# Interface edits in an antibody Fv against a Serratia DUF7480 protein

The binder, an antibody Fv, covers a stretch of β-strands and adjoining loops on a DUF7480 domain-containing protein from Serratia. This surface mixes exposed hydrophobic side chains with acidic and basic ones. All structures and outcomes here are computed predictions, with no assay behind them.

Target sequence: MMKYCALAVLVFLLTGCPGPADRAVPRIPATVVVKDNSICPLSPMRAGEQITALQIYSDAGDKLIKLLDDAPVYAPQDGCLPLFGYAFIPGKNYVVAYDVAALNQAESHLIVAEFSVSSDLSGKISVGD

Starting Fv: VH: EVQLVESGGGLVQPGGSLRLSCAASGFTYKKFLVHWVRQAPGKGLEWLGEIFSRLGMIDYADSVKGRFTISADTSKNTAYLQMNSLRAEDTAVYYCARVQYDDESFYLDYWGQGTLVTVSS VL: DIQMTQSPSSLSASVGDRVTITCRASQDVINHLAWYQQKPGKAPKLLIYSSDNLHSGVPSRFSGSGSGTDFTLTISSLQPEDFATYYCQQYSYQGLTFGQGTKVEIK

The predicted pose of the binder on its target:
């Protein structure tokens, strides 16, 4: 974990860093697409899994944290992971992380998406690495 | 009932390293963010960074990026501040503080008593 | 970076006085503003969050107001235990930013 934290710290000196946890939990990347001019992180979730927390973080420092233990969320595979109305601003870089509880606790993991947001003059949104 | 106790402060020479601990009782780090704040003698409060252990999310003030590392051990209910390449300007009382999170709130509802770090030849 | 400017830097007041401290943010922080009290040699204590909400156990003589960029902490009738330094703090944007502090002294 510290090896990846050191690498992430170098990359995020300009954009902010989602640092390592003190427990080793698998991180599964999510592909981000645009649907109906809106950000959509594609769900890799399996049946029986539930999102119990999330954080959205931009390189400008604005963030959203939600704890969902009382109302866990399942997003069907290839549907959009929930964003709770967070406003993504063109010109910023974002990290979205989800805490996923599985039926088998040993299979619990994080889902992480890192992406940039841009728009053209007509207001059409696009995402990049 | 809610308590945070900082420890590990002391005298260290410039260029040295020191590790501070913040032991929590009455709550768990899985449900809360922990922040580090320092106060130089006779000066105001300076935020240093935060950790959300549940998601492994850590953020730092620009003044300490690259020199300070925040971590936590949830099994010991303890957060850490590793300070490297210390300078005279890092002399301060170091506090940890928590927030009982609601969706957009990062105010510091409970603070530890502080631990003094003195960086001097 | 968001800068927080408190006024005044210090003031002298008598027990029973009404005290007003202001805090100005360099950018709109909505109502994401907290106030803290700190006595010498002690850790800060939360007084007010979300601009105008009293933290549990804080006496009702303390009140907060404001939104956007201009905020006020008021002590309606100063008590001997209120002589301290007061800090505002924004939590709307990257990092937490504190004001420089306002020291309230016995006249």
């Amino acid at each position: 974990m510290m090896k990846y934290c050191a690498l992430a710290v170098l990359v995020f000196l300009l954009t902010g860093c989602p640092g390592p946890a003190d427990r080793a939990v698998p991180r599964i990347p999510a592909t981000v697409v645009v649907k109906d001019n809106s950000i959509c992180p594609l769900s890799p979730m399996r049946a029986g899994e539930q999102i119990t927390a999330l954080q959205i973080y931009s390189d400008a420092g604005d963030k959203l944290i939600k704890l969902l233990d009382d109302a866990p969320v399942y997003a069907p595979q290839d549907g959009c992971l929930p964003l709770f109305g967070y406003a993504f601003i063109p010109g910023k870089n974002y990290v979205v992380a989800y805490d996923v509880a599985a039926l088998n606790q040993a299979e619990s993991h994080l889902i992480v998406a890192e992406f940039s947001v841009s728009s053209d003059l007509s207001g059409k949104i696009s995402v990049g690495d | 009932e809610v308590q945070l106790v900082e420890s590990g402060g002391g005298l260290v020479q410039p260029g040295g390293s020191l590790r501070l601990s913040c032991a929590a009782s009455g709550f768990t780090y899985k449900k809360f963010l922990v922040h580090w704040v320092r106060q130089a003698p006779g000066k105001g409060l300076e935020w240093l960074g935060e950790i959300f252990s549940r998601l492994g999310m850590i953020d730092y003030a620009d003044s300490v990026k690259g020199r300070f590392t925040i971590s936590a051990d949830t099994s010991k209910n303890t957060a850490y501040l590793q300070m490297n390449s210390l300078r005279a300007e890092d002399t301060a009382v170091y506090y940890c503080a928590r927030v009982q999170y609601d969706d957009e709130s990062f105010y510091l509802d409970y603070w530890g008593q502080g631990t003094l770090v003195t960086v001097s030849s | 970076d968001i800068q927080m400017t408190q006024s005044p830097s210090s003031l002298s007041a008598s027990v029973g006085d009404r005290v007003t401290i202001t805090c100005r943010a360099s950018q709109d922080v909505i109502n994401h503003l907290a106030w803290y009290q700190q006595k010498p040699g002690k850790a800060p204590k939360l007084l007010i969050y979300s601009s105008d909400n009293l933290h549990s156990g804080v006496p009702s003589r303390f009140s907060g107001s404001g939104s956007g960029t201009d905020f006020t902490l008021t002590i309606s009738s100063l008590q001997p235990e209120d002589f301290a330094t007061y800090y505002c703090q924004q939590y709307s944007y990257q990092g937490l930013t504190f004001g420089q502090g306002t020291k309230v002294e016995i006249k």

Numbering is sequential along each chain and follows no antibody scheme. Binder residues are marked heavy or light. Each mutant is made from, and compared with, the parent sequence, meaning the best design up to that point.

## 1. CDR-H2 and CDR-H3

The binder with heavy G56->S + heavy Y101->K is a weaker predicted hit than the parent sequence. In the parent, heavy G56 grazes target P20, A21 and R27, while heavy Y101 rests on target I65 and L67. A charged lysine may suit that hydrophobic pair poorly, but the mutant cannot be placed reliably, so the cause is uncertain.

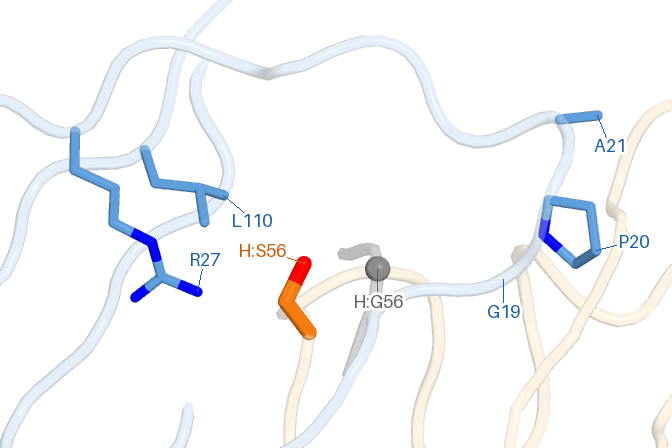
Heavy G56->S near target P20, A21 and R27, with the old side chain gray, the new one orange and target residues blue. Each close-up shows one of several predicted models, with close polar atoms joined by dashes; the discussion ignores those that don't recur across predictions.

## 2. CDR-H2 and CDR-L3

The heavy E50->V + heavy D59->W + light Y93->W mutant is predicted to bind far less strongly. Valine cannot keep the salt bridge from heavy E50 to target K63. Heavy D59 and light Y93 only brush target Y57 and G61, respectively, and tryptophans may be too bulky there. No dependable arrangement of the complex emerges to test either idea.

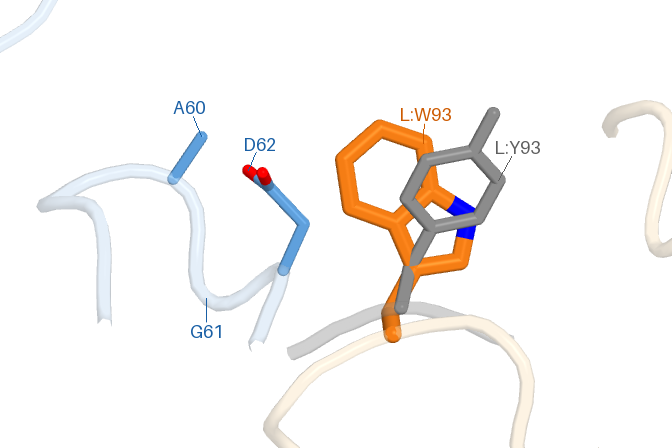
Light Y93->W, laid onto the parent's pose, beside target A60, G61 and D62.

## 3. CDR-H2

Introducing heavy F52->Y + heavy R54->N greatly decreases predicted affinity. Heavy F52 lies against target I65 and L67. Heavy R54 hydrogen-bonds to the side chain and backbone of target T52 and forms salt bridges with target D69 and D99. The mutant's placement is unresolved, but a short, neutral asparagine is unlikely to sustain that network.

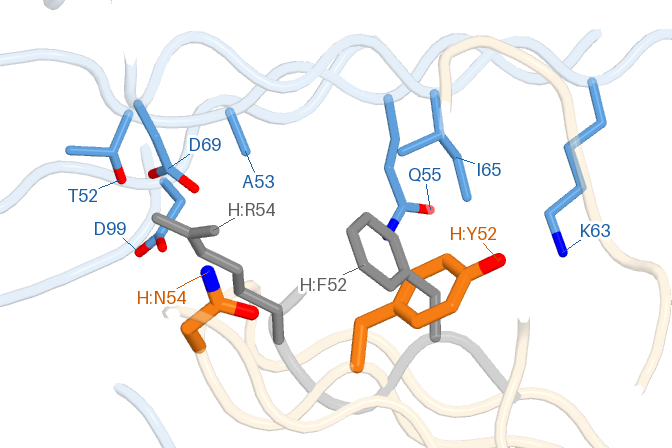
Heavy R54->N + heavy F52->Y with target T52, I65, D69 and D99.

## 4. CDR-H2 and CDR-L3

With heavy L55->Q + heavy I58->F + heavy D59->S + light Q94->N in place, modelled binding is far weaker than for the parent sequence. Heavy L55 nestles among target L54, Q55, A97, Y98 and D99, and light Q94 meets target G61. Heavy I58 and D59 make only glancing contact. Burying a polar amide in place of leucine may be costly, although the new contacts cannot be established.

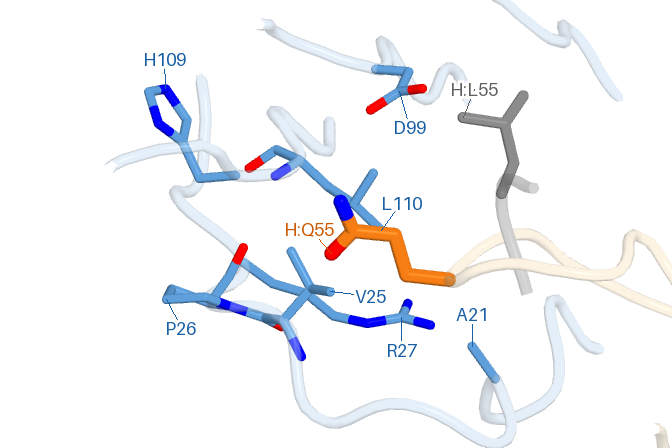
Heavy L55->Q, laid onto the parent's pose, near target R27, D99 and L110.

## 5. CDR-H2 and CDR-H3

The binder with heavy L55->F + heavy M57->H + heavy Y101->I is a far stronger predicted hit and becomes the parent sequence. Heavy F55 keeps the leucine's partners and also reaches target A53 and L110, suggesting that the broad ring covers this patch more fully. Heavy H57 retains contact with target Q55 and adds packing and a hydrogen bond to target Y57. Heavy I101 sits on target I65 and L67, like the tyrosine it replaces.

The binder shifts, bringing heavy R54 against target D99 and light Y93 against target G61, while the salt bridge from heavy E50 to target K63 opens. The gain cannot be assigned to any one edit.

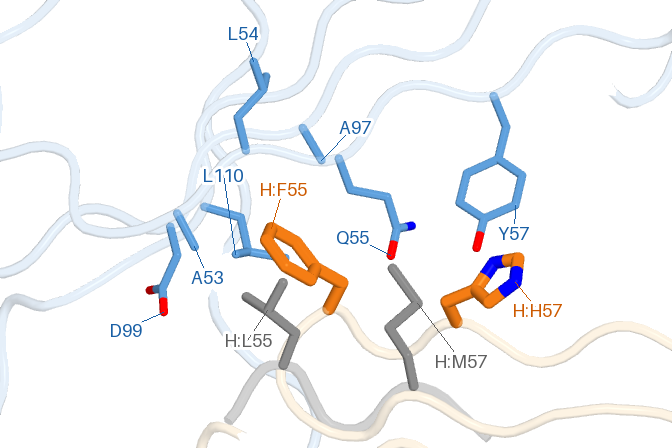
Heavy L55->F + heavy M57->H with target A53, Q55, Y57 and L110.

## 6. CDR-H2

The heavy F52->L + heavy H57->R mutant is expected to bind much less strongly. Heavy L52 still meets target I65. Heavy R57 stays against target Y57 but lacks the histidine's hydrogen bond and its contact with target Q55. Heavy F55 also loses its packing against target Y98 and D99. A looser CDR-H2 fit seems to outweigh the restored salt bridge between heavy E50 and target K63.

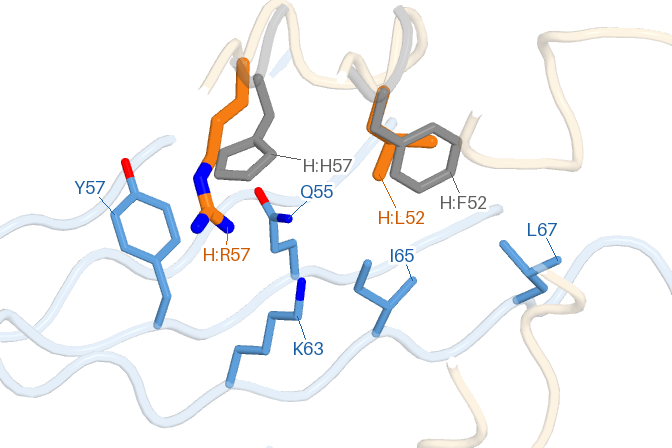
Heavy H57->R + heavy F52->L with target Q55, Y57 and I65.

## 7. CDR-H2 and CDR-L3

Introducing heavy F52->H + heavy S53->Q + heavy F55->M + light Y93->F sharply lowers computed affinity. In the parent, heavy F52 covers target I65, heavy F55 fills the patch around target A97, and light Y93 lies along target G61 and D62. Heavy S53 has no stable partner. Exchanging the phenyl rings for a polar ring and a flexible chain plausibly weakens packing, though the mutant has no reliable pose.

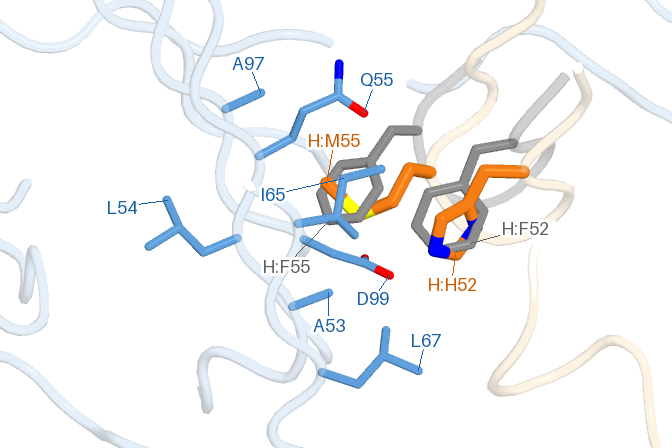
Heavy F55->M + heavy F52->H with target Q55, I65, A97 and D99.

## 8. CDR-H1 and CDR-H2

With heavy K30->R + heavy I51->L + heavy F55->N + heavy G56->A in place, predicted binding is far weaker. Heavy K30 pairs with target D69, heavy I51 makes no lasting contact, and heavy G56 skims target R27. The mutant's contacts are uncertain. Since arginine preserves the lysine's charge, a likelier cause is the exchange of the extensively packed heavy F55 for a small polar residue.

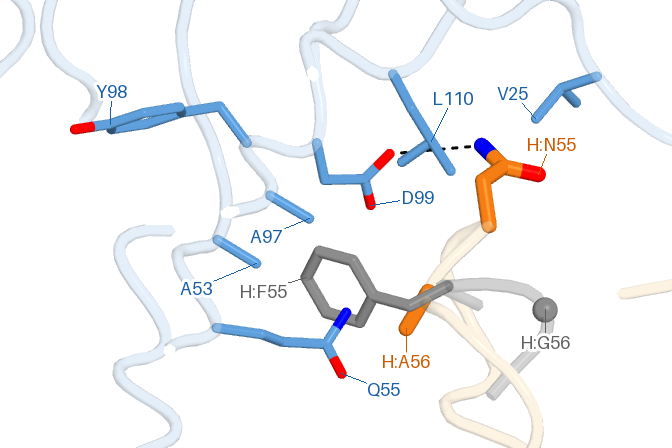
Heavy F55->N + heavy G56->A with target A53, A97, Y98 and L110.

## 9. CDR-H2 and CDR-L3

The binder with heavy R54->I + light L96->W is a much weaker predicted hit. Heavy I54 touches target D99 but cannot reproduce the arginine's hydrogen bonds to target T52 or its salt bridges. Light W96 loses the leucine's faint contact with target K63. The binder shifts, and light Q94 leaves target G61. A new salt bridge from heavy K31 to target D69 apparently does not compensate.

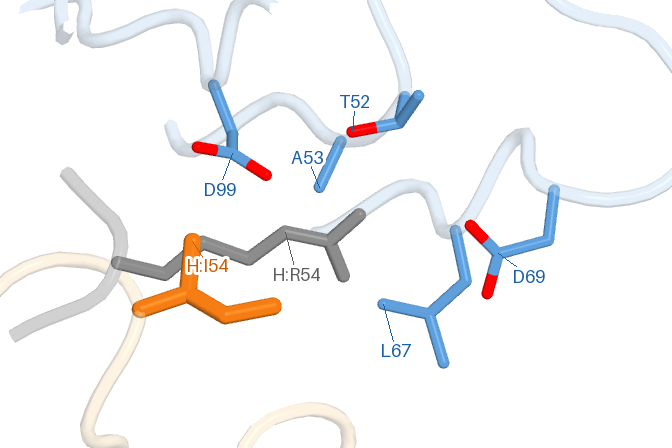
Heavy R54->I with target T52, D69 and D99.

## 10. CDR-H3

The heavy I101->A + heavy D102->E mutant is predicted to bind more strongly, and both edits are carried forward. Heavy A101 keeps target I65 but gives up target L67. Heavy E102 just reaches target I65, whereas the aspartate has no regular partner.

Elsewhere, heavy E50 regains its salt bridge to target K63, and the heavy R54 backbone hydrogen-bonds to target R23, although this brings like charges together. Packing is lost between heavy R54 and target D99, and between light Y93 and target G61 and D62. The smaller alanine may let the interface settle, but these mixed changes do not clearly explain the gain.

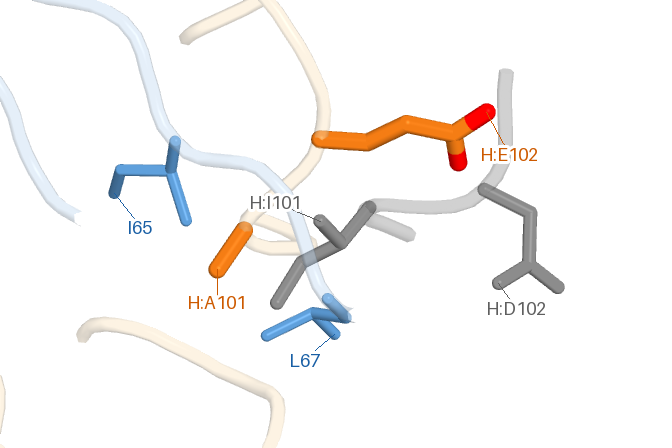
Heavy I101->A + heavy D102->E with target I65 and L67.

## 11. CDR-L3

Introducing light Y93->L + light Q94->R leaves predicted affinity about unchanged, so the parent sequence stands. Light L93 leans on target D62, whereas the tyrosine only grazes target A60 and G61. Light R94 loses the glutamine's backbone hydrogen bond to target A60, and heavy D59 loses a hydrogen bond to target Y57. These gains and losses may roughly cancel.

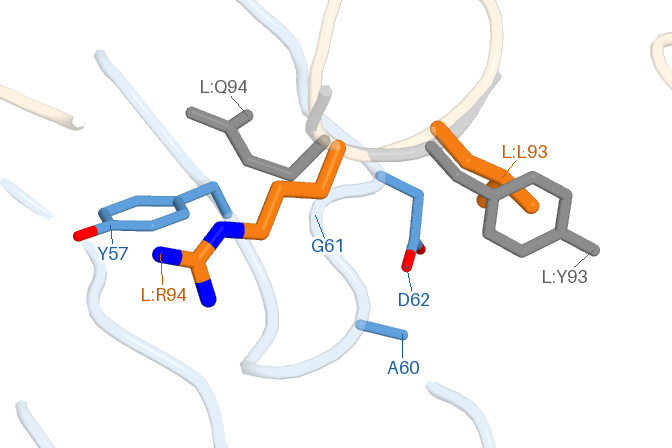
Light Q94->R + light Y93->L with target Y57, A60, G61 and D62.

## 12. CDR-H2, CDR-H3 and CDR-L3

With heavy F55->V + heavy H57->W + heavy F106->Y + light Q94->Y in place, computed binding is far weaker. In a shifted pose, heavy W57 adds contact with target K63, heavy Y106 hydrogen-bonds to the target I65 backbone, and light Y94 spreads over the loop around target G61. Heavy V55, however, retains only target Q55 from the ring's patch, and hydrogen bonds to target R23 and Y57 disappear. Added contacts nearby seem unable to make up for vacating that patch.

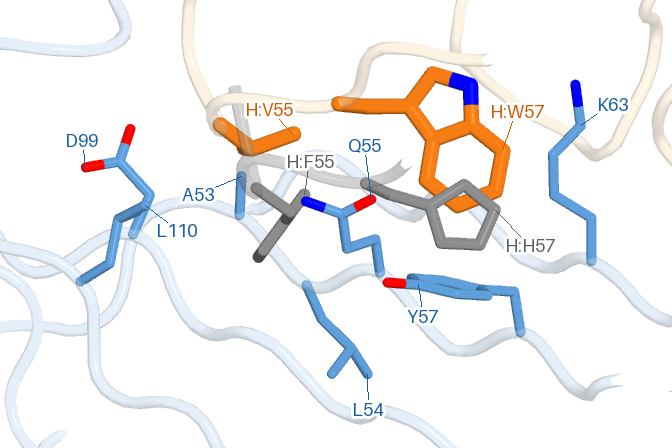
Heavy F55->V + heavy H57->W with target Q55, Y57, K63 and L110.

## 13. CDR-H1 and CDR-H2

The binder with heavy L33->I + heavy S53->G + heavy R54->F + heavy D59->E is a far weaker predicted hit. Heavy L33 and S53 make only marginal contacts, and heavy D59 hydrogen-bonds to target Y57. The mutant cannot be positioned with confidence. The leading suspect is heavy F54, which offers neither charge nor side-chain hydrogen bonds to target T52, D69 and D99.

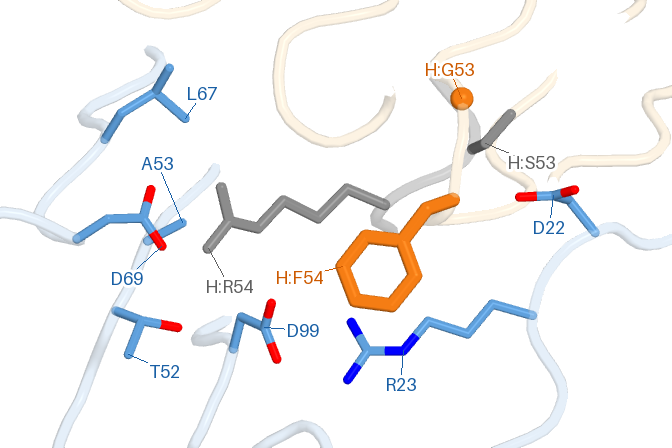
Heavy R54->F + heavy S53->G, laid onto the parent's pose, with target R23, T52, D69 and D99.

## 14. CDR-H1, CDR-H2 and CDR-L3

The heavy L33->I + heavy S53->A + light Y93->L + light Q94->R mutant is expected to bind more strongly and becomes the parent sequence. Heavy I33, like the leucine, brushes target K63 and I65, while heavy A53 drops the serine's slight contact with target D22 and R23. Light L93 and R94 skim the loop around target G61, without the earlier backbone hydrogen bond to target A60. Heavy D59 loses its bond to target Y57, and heavy E104 eases off target L64.

These contacts do not explain the gain. The light-chain pair is neutral in mutant 11, which suggests that one or both heavy-chain edits contribute, perhaps through loop shape.

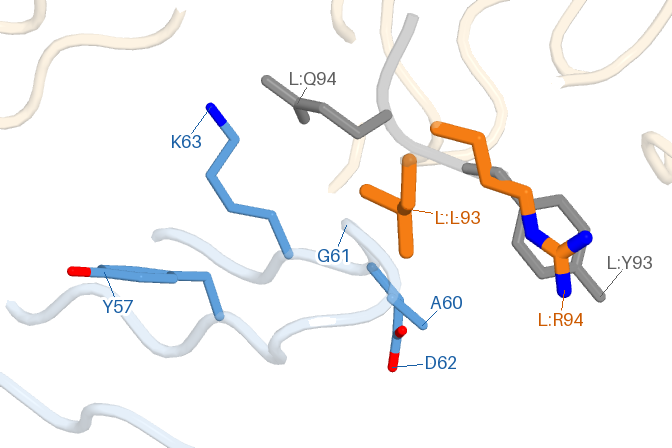
Light Q94->R + light Y93->L with target A60, G61, D62 and K63.

## 15. CDR-H1 and CDR-L2

Introducing heavy T28->D + light S51->A leaves computed affinity essentially unchanged, and neither edit is kept. Neither position engages the target consistently before or after the change, which probably explains the tolerance.

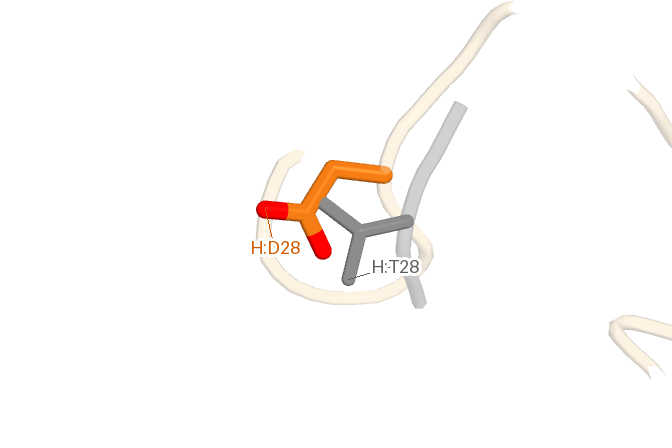
Heavy T28->D, with no target residue close enough to be drawn.

## 16. CDR-H2 and CDR-H3

With heavy F52->I + heavy F55->V + heavy E104->L in place, modelled binding is much weaker. In the parent, heavy F52 rests on target I65, while heavy F55 covers its patch and makes a backbone hydrogen bond to target R27. Heavy E104 only skirts target K63 and L64. Smaller, β-branched side chains probably cannot span what the rings cover, though no trustworthy pose confirms this.

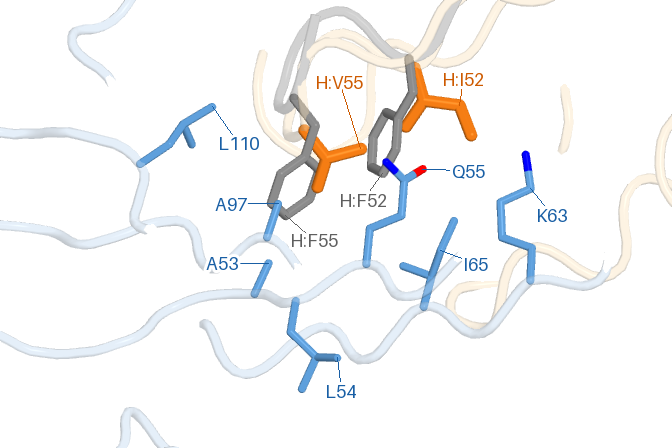
Heavy F55->V + heavy F52->I, laid onto the parent's pose, with target Q55, I65, A97 and L110.

## 17. CDR-H1, CDR-H2 and CDR-H3

The binder with heavy I33->L + heavy E50->L + heavy R54->N + heavy F106->S is a far weaker predicted hit. Besides reverting a marginal contact at heavy position 33, the edits remove the charges that pair with target K63, D69 and D99, and the heavy F106 ring that lies over target K63 and I65. The mutant's placement is uncertain, and any of these losses could contribute.

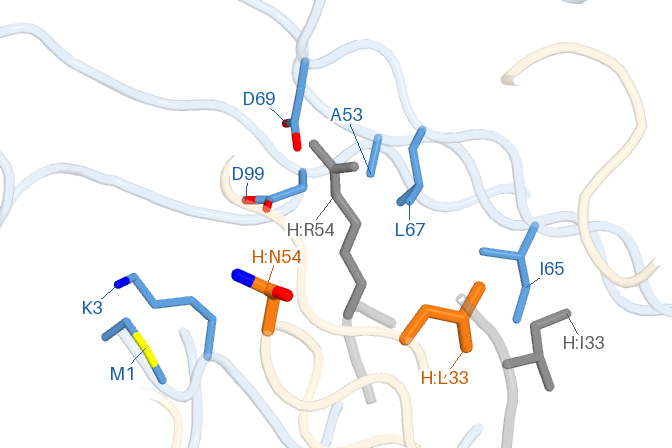
Heavy R54->N + heavy I33->L with target A53, I65, D69 and D99.

## The resulting design and what the predictions favor

The best design is mutant 14, which accumulates the edits of mutants 5, 10 and 14. It is predicted to bind far more strongly than the starting Fv, with a confidently modelled interface.

Final Fv: VH: EVQLVESGGGLVQPGGSLRLSCAASGFTYKKFIVHWVRQAPGKGLEWLGEIFARFGHIDYADSVKGRFTISADTSKNTAYLQMNSLRAEDTAVYYCARVQAEDESFYLDYWGQGTLVTVSS VL: DIQMTQSPSSLSASVGDRVTITCRASQDVINHLAWYQQKPGKAPKLLIYSSDNLHSGVPSRFSGSGSGTDFTLTISSLQPEDFATYYCQQYSLRGLTFGQGTKVEIK

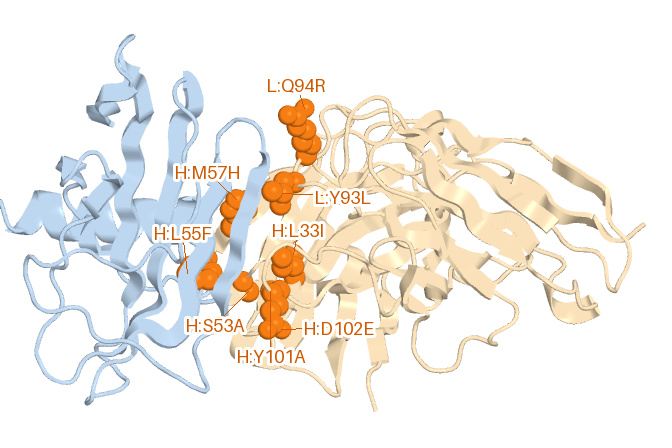
The whole final complex, with the target pale blue, the binder pale orange and side chains that differ from the start as orange spheres.

The predictions favor an interface centered on CDR-H2, although every mutant combines edits, so preferences at single positions are inferences. Heavy position 54 calls for arginine, whose long, charged side chain links target T52, D69 and D99. Heavy position 55 favors phenylalanine, spread over target A53, L54, Q55, A97, Y98, D99 and L110. Leucine serves there in the starting design, but glutamine, asparagine, methionine and valine appear only in mutants with far weaker predicted binding. On either side, heavy F52 covers target I65, and heavy H57 fits against target Q55 and Y57.

Along the target strand from K63 to L67, the predictions favor complementary charges around hydrophobic packing. Heavy E50 pairs with target K63, though mutant 5 improves without that bridge, and heavy D103 pairs with target K66 while bonding to the target I65 backbone. Heavy F106 and a small heavy A101 lie against target I65, and heavy K31 meets target L67. Light positions 93 and 94 are more permissive, accepting leucine and arginine.

The changes to avoid are removing the charge at heavy 54, putting a small or polar residue at heavy 55, and replacing heavy F52. Larger side chains at heavy G56 or H57 also occur only in mutants that fare worse. Extra aromatic contacts nearby appear to be a poor trade for the adjacent arginine and phenylalanine of CDR-H2.